# Nanobody swaps against NifU-like protein 2

The target is NifU-like protein 2, chloroplast, from Theileria orientalis, or possibly one domain of it.

Target sequence: MELNEKNVEGVFDLIRPQLSSDGGGINLCKIVDNEIFVKFTGSCIGCPYRSTTLKEAIENNLTKFLKSPNGRPICVKVLESDN

Starting nanobody, numbered sequentially along the chain: QVQLQESGGGLVQPGGSLRLSCAASGDILRIYNMGWYRQAPGHQRELVAVKTIRGFILYTESVKGRFTISRDNARKMVYLQMNSLKPEDTAVYYCNAYVKTYSSGGGRINQYWGQGTQVTVSS

Here is the predicted structure of the unmutated complex.
Amino acid sequence: MELNEKNVEGVFDLIRPQLSSDGGGINLCKIVDNEIFVKFTGSCIGCPYRSTTLKEAIENNLTKFLKSPNGRPICVKVLESDN
Amino acid sequence: QVQLQESGGGLVQPGGSLRLSCAASGDILRIYNMGWYRQAPGHQRELVAVKTIRGFILYTESVKGRFTISRDNARKMVYLQMNSLKPEDTAVYYCNAYVKTYSSGGGRINQYWGQGTQVTVSS
């Protein structure tokens, strides 16, 4: 599928029920070529180990279902929440 | 509180087709992900297809182009149309859903499984 906001939100919807069961969440901020900028919410905020593991899991899901527009691997950039 | 019931499994020849159905019932406020997993003897349960509440559809690679998932949100049903069946599709197929119930308190979304329906593709 094409890498766009609708499809990225679809992939996020796949994982959101699991995040919600732990009190966490994810917001899409912007897409620039192969880079997907996000913010974590709730219990997903402020844990470096969880952030790194979750970032990689999101990248894997995005790469599995979406096509990179420039041939580079899809990359998730986690923006800082006000912590 | 939430029950998932599969139907439509059976014995079919290679190249044949089957349609699985799953009905969700009980204390259901909203169904998020709804879909199908399968498990062959000696193997781990694997994802086959899922459709999210906003209509995003995902298939495991080995079934792309052969299987089609659909949902009827009003009837709380999910379907799997399986075409061009192969012996390696032989497994117990489980309905799976993430559901928010009226009684969940605080809006938690829980995972539910059906009892499974056997699909056998024999040469």

All structures and binding outcomes here come from prediction rather than experiment.

## Step 1: Tyr59→Phe + Gly107→Leu

This pair is predicted to leave binding about the same, so the starting nanobody remains the working design. Tyr59 in CDR2 only grazes the target's Phe65, and Phe59 makes no lasting contact. In CDR3, Leu107 brushes target Ser21 where glycine brushes Ser20. Both positions appear peripheral.

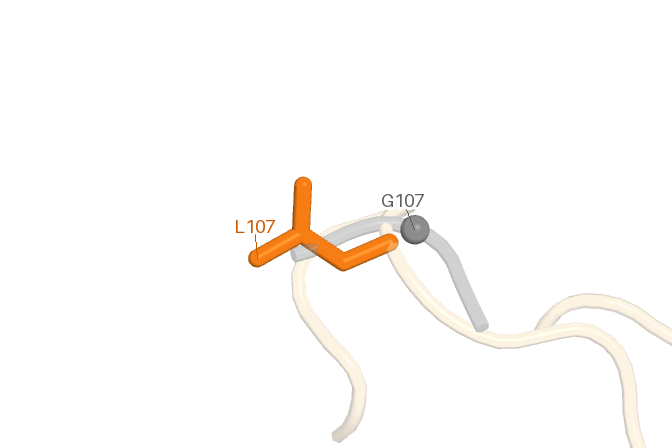
Gly107→Leu, with the old binder laid onto the new pose and no target residue near enough to draw; close-ups show old side chains gray, new ones orange and target residues blue. These views use one predicted model apiece and draw its polar contacts as dashes; the text goes by what most predictions agree on, which may be fewer bonds.

## Step 2: Phe56→Tyr + Tyr98→Trp

These swaps are predicted to boost binding, and both enter the working design. In CDR2, Phe56 rests on the target's Met1, Gly10, Val11 and Phe65, whereas Tyr56 lies along Lys6, Glu9, Gly10 and Asp13, a polar stretch that may suit its hydroxyl. The binder's Leu58 gains target Val11. In CDR3, Trp98 keeps tyrosine's contacts with target Pro17 and Gln18 but offers a broader ring. Either swap could be responsible.

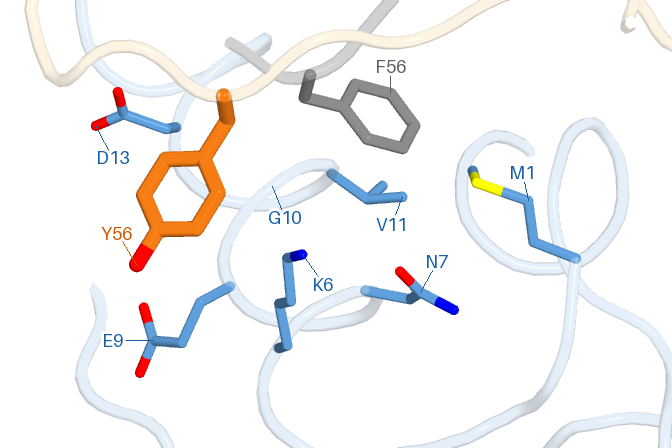
Phe56→Tyr, with target Met1, Lys6, Glu9, Gly10, Val11 and Asp13.

## Step 3: Tyr32→Ser + Tyr56→Leu

Predicted binding diminishes sharply, and the pair is dropped. Tyr32 in CDR1 leans on the target's Pro17, while Tyr56 covers the stretch from Lys6 to Asp13. The variant has no reliable modelled arrangement, so its contacts are unknown. Removing both rings plausibly costs too much contact surface.

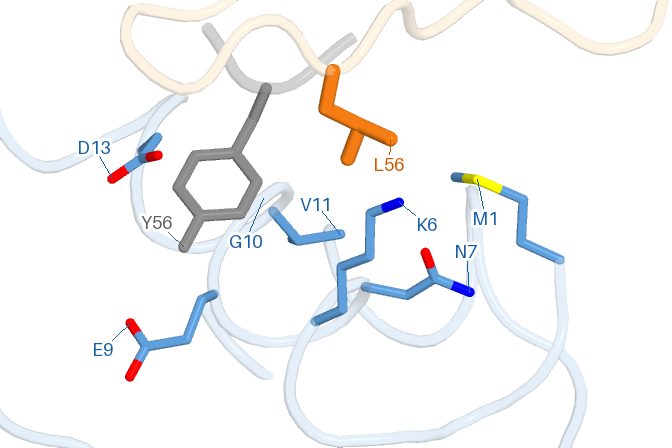
Tyr56→Leu, with target Lys6, Glu9, Gly10 and Asp13.

## Step 4: Tyr32→Asn + Arg54→Lys + Tyr56→Trp

This trio is predicted to diminish binding greatly and is set aside, with no trustworthy complex to inspect. It again removes the ring beside target Pro17. In CDR2, it enlarges residue 56 and replaces the arginine that forms a salt bridge with target Asp13. Lysine keeps the charge but lacks arginine's flat, hydrogen-bonding tip, which may matter.

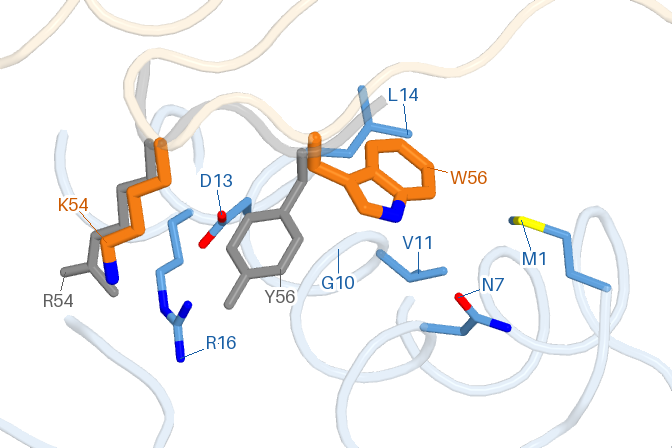
Tyr56→Trp and Arg54→Lys, with target Gly10, Asp13, Leu14 and Arg16.

## Step 5: Val50→Asp + Tyr59→Ile

Binding is predicted to diminish steeply, so neither swap stays. Asp50 in CDR2 still meets the target's Leu14, as valine does, but pressing a charge against a hydrophobic side chain is usually costly. That seems a likelier cause than Ile59 losing a faint touch on target Phe65, although the swaps are not separated.

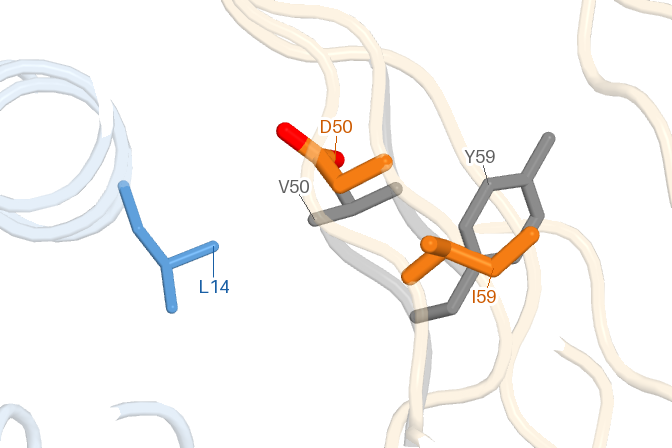
Val50→Asp and Tyr59→Ile, with target Leu14.

## Step 6: Val50→Pro + Ile53→Leu + Trp98→Tyr

The combination is predicted to diminish binding severely and is discarded. No dependable placement emerges. Proline restricts the backbone and could distort the strand facing target Leu14, while Tyr98 offers target Pro17 and Gln18 a smaller ring. Ile53 in CDR2 only skims target Asp13, so it has little direct contact to lose.

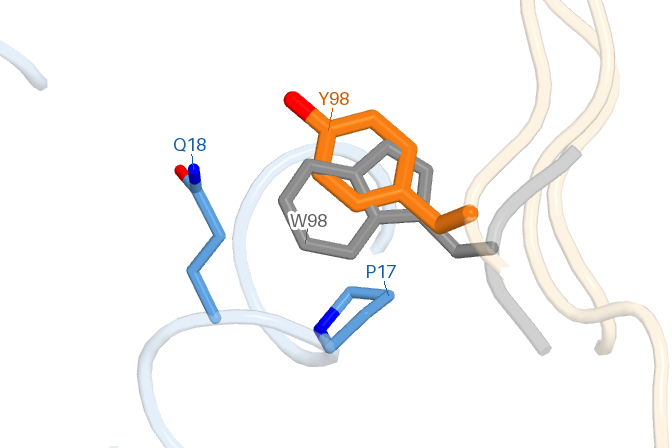
Trp98→Tyr, with target Pro17 and Gln18.

## Step 7: Ile57→Ala + Leu58→Phe

These CDR2 swaps are predicted to boost binding and are carried forward. Residue 57 has no lasting target contact in either form. Phe58 meets the same target residues as leucine (Met1, Gly10, Val11, Leu14 and Phe65) and may fill this hydrophobic patch better, though Ala57 could help indirectly. The binder's Thr52 also gains target Leu14, and Arg54's backbone hydrogen-bonds to target Asp13, while Ile109's backbone loses a bond to target Ser21.

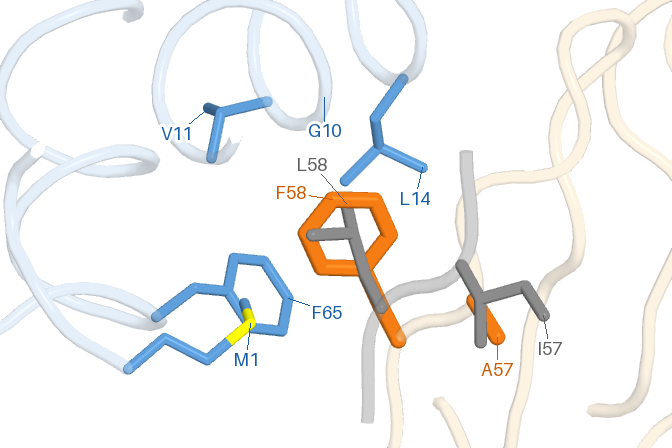
Leu58→Phe and Ile57→Ala, with target Met1, Gly10, Val11, Leu14 and Phe65.

## Step 8: Tyr56→Met + Thr101→Val

Predicted binding holds roughly level, and the working design stands. Met56 lies against the target's Asn7 and Gly10, giving up tyrosine's contacts with Lys6, Glu9 and Asp13. Hydrogen bonds from the binder's Thr52 and Arg54 backbone to that aspartate also disappear. Residue 101 in CDR3 has no steady contact either way. Position 56 apparently does not require a ring.

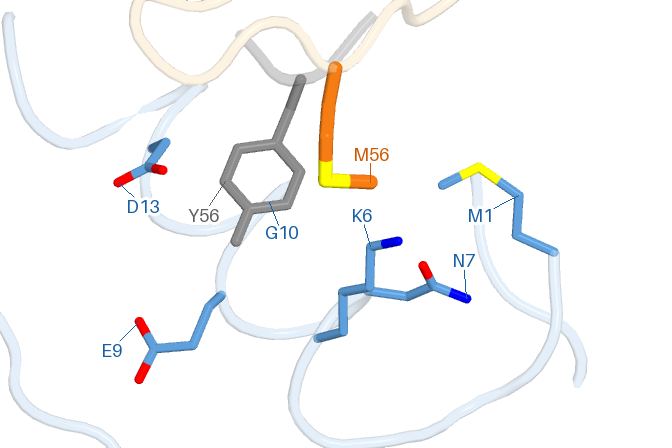
Tyr56→Met, with target Lys6, Asn7, Glu9, Gly10 and Asp13.

## Step 9: Asn33→Pro + Tyr56→Gly + Phe58→Leu

Together these are predicted to diminish binding drastically, and none is kept. The complex is too uncertain to read, but each swap removes something. Proline cannot reproduce the hydrogen bond from Asn33 in CDR1 to the backbone of target Leu14. Glycine has no side chain to lay over target Gly10, and Leu58 brings less bulk to the hydrophobic patch.

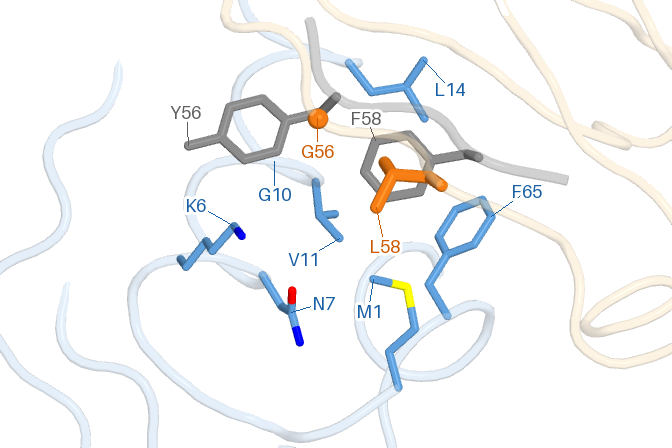
Phe58→Leu and Tyr56→Gly, with target Met1, Gly10, Val11, Leu14 and Phe65.

## Step 10: Thr52→Asn + Trp98→Tyr

This pair is predicted to diminish binding markedly and is left behind, without a credible bound structure. Thr52 in CDR2 hydrogen-bonds to target Asp13 and nestles against Leu14, a dual role that the more polar asparagine may fill poorly. Tyr98 accompanies another large loss, yet the starting design carries it, so it cannot simply take the blame.

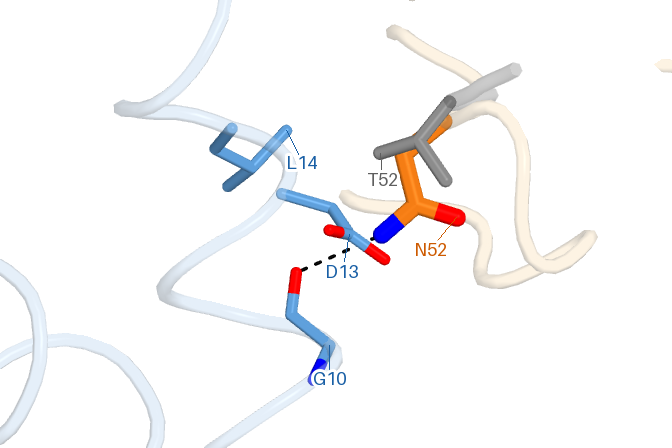
Thr52→Asn, with target Gly10, Asp13 and Leu14.

## Step 11: Tyr56→Leu + Ile109→Leu

These swaps are predicted to diminish binding and are not adopted. Leu56 only grazes the target's Lys6, Asn7 and Gly10, while Leu109 in CDR3 preserves isoleucine's contact with target Pro17. The binder's Asn33 and Thr52 stop resting on target Leu14, and Thr52 loses its bond to Asp13. Branched leucine may follow this helix less closely than tyrosine or flexible methionine.

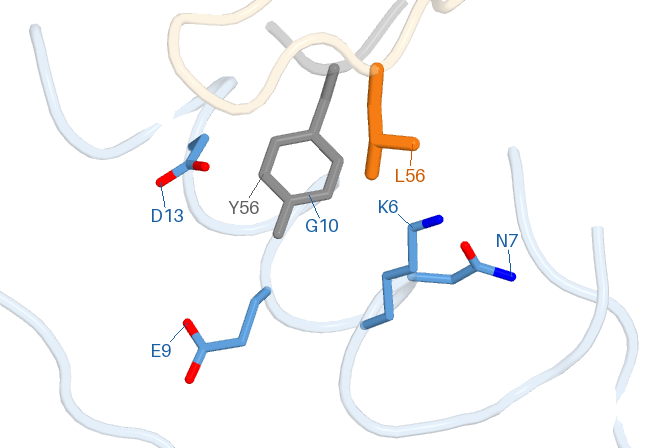
Tyr56→Leu, with target Lys6, Asn7, Glu9, Gly10 and Asp13.

## Step 12: Tyr56→Arg + Phe58→Leu + Arg108→Tyr

Binding is predicted to diminish heavily, and the working design is retained. The variant cannot be placed with confidence. Arg56 could bring a positive charge near the target's Lys6, just as Leu58 withdraws bulk from the hydrophobic patch. Arg108 in CDR3 has only a glancing contact with target Ser21 to lose.

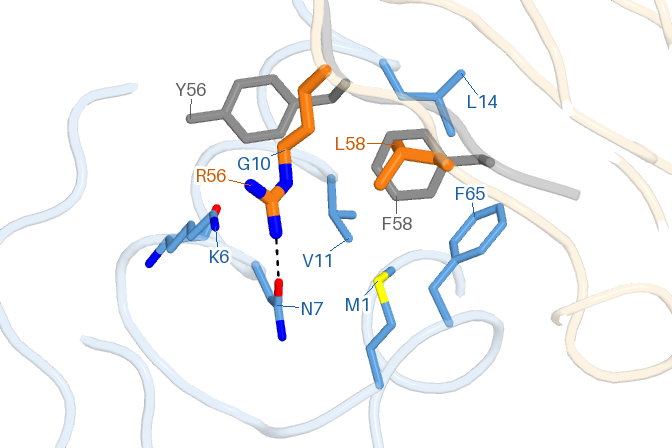
Phe58→Leu and Tyr56→Arg, with target Met1, Lys6, Gly10, Leu14 and Phe65.

## Step 13: Tyr56→Trp + Arg108→Tyr

Binding is predicted to stay much the same, so the pair is not kept. Trp56 covers the target's Lys6, Asn7 and Gly10, leaving Glu9 and Asp13, and Tyr108 settles against target Ser21. Their tolerance here suggests that the accompanying swaps drove the losses in steps 4 and 12, although step 4 began from an earlier design.

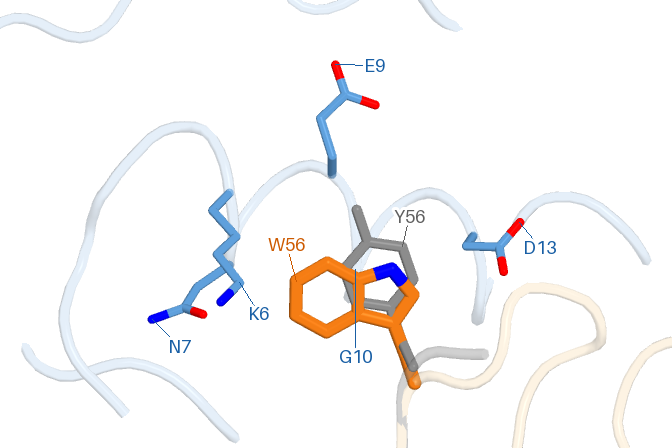
Tyr56→Trp, with target Lys6, Asn7, Glu9, Gly10 and Asp13.

## Step 14: Gly106→Gln + Ile109→Val

These CDR3 swaps leave predicted binding essentially unchanged and are passed over. Gln106 loses glycine's fleeting touch on target Ser21. Val109 still reaches target Pro17, so a smaller branched side chain seems sufficient there.

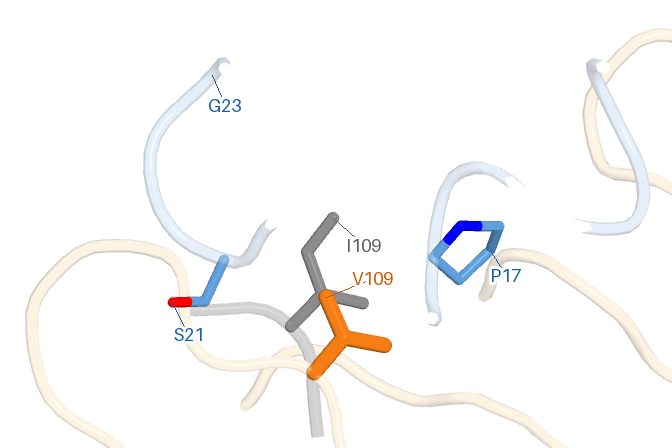
Ile109→Val, with target Pro17, Ser21 and Gly23.

## Step 15: Thr52→Tyr + Ile53→Lys + Gly107→Gln

This set is predicted to diminish binding sharply and is rejected, with no convincing complex. Ile53 and Gly107 merely skim target Asp13 and Ser21 respectively, whereas Thr52 sits snugly against Asp13 and Leu14. Tyrosine may be too bulky for that space, though its effect is not isolated.

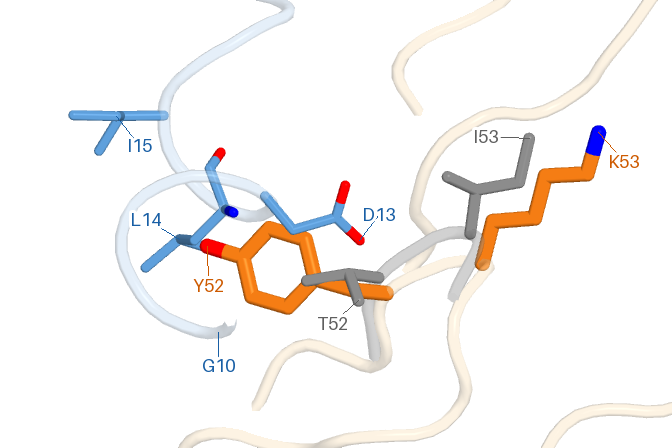
Thr52→Tyr and Ile53→Lys, laid onto the earlier design's pose, with target Gly10, Asp13, Leu14 and Ile15.

## Step 16: Leu29→Ile + Tyr56→Met + Thr101→Val

This trio is predicted to boost binding and becomes the working design. Met56 again trades tyrosine's contacts for the target's Asn7 and Gly10, and the same hydrogen bonds are lost as in step 8. The binder's Asn33 stops resting on target Leu14 but gains a bond to Asp13's backbone. Only Ile29 in CDR1 distinguishes this variant from that neutral step, yet neither leucine nor isoleucine steadily touches the target. Its direct contacts cannot explain the gain, which might reflect a change in loop shape.

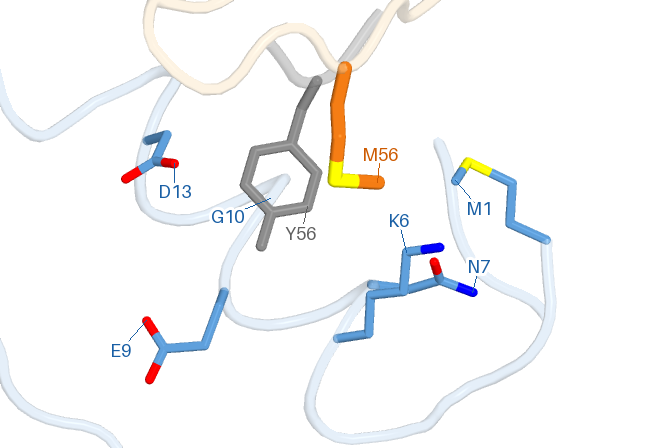
Tyr56→Met, with target Lys6, Asn7, Glu9, Gly10 and Asp13.

## What this target wants from a binder

The best design overall carries Leu29→Ile + Phe56→Met + Ile57→Ala + Leu58→Phe + Tyr98→Trp + Thr101→Val. It is predicted to bind far better than the start, with moderate confidence in the modelled interface.

Final sequence: QVQLQESGGGLVQPGGSLRLSCAASGDIIRIYNMGWYRQAPGHQRELVAVKTIRGMAFYTESVKGRFTISRDNARKMVYLQMNSLKPEDTAVYYCNAWVKVYSSGGGRINQYWGQGTQVTVSS

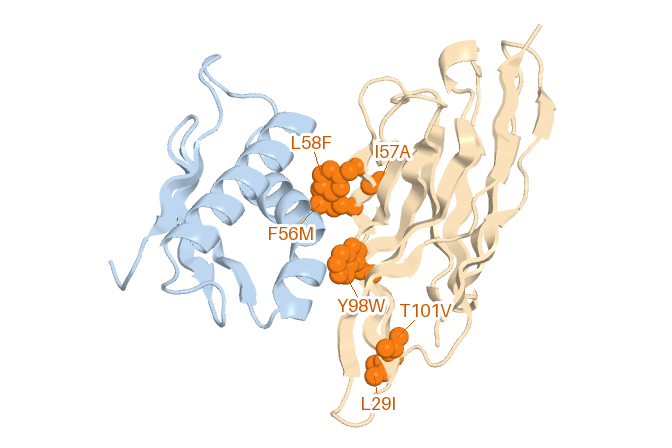
The whole final complex, with the target pale blue, the binder pale orange and side chains that differ from the start as orange spheres.

The predictions favor hydrophobic cover for the target's Met1, Val11, Leu14 and Phe65, supplied by the binder's Phe58, Val50 and framework Leu47. Around target Asp13 and Leu14, they favor compact Thr52, a salt bridge from Arg54 and Asn33's hydrogen bonds to the target backbone. Target Pro17 is met by the rings of Tyr32 and Trp98 and by isoleucine or valine at 109. Over target Gly10, binder position 56 accepts methionine, tyrosine or tryptophan.

The predictions disfavor designs with charge or proline at binder position 50, proline at 33, small polar residues at 32, asparagine or tyrosine at 52, or leucine, glycine or arginine at 56. Each appears only alongside other swaps, so these cautions remain inferences.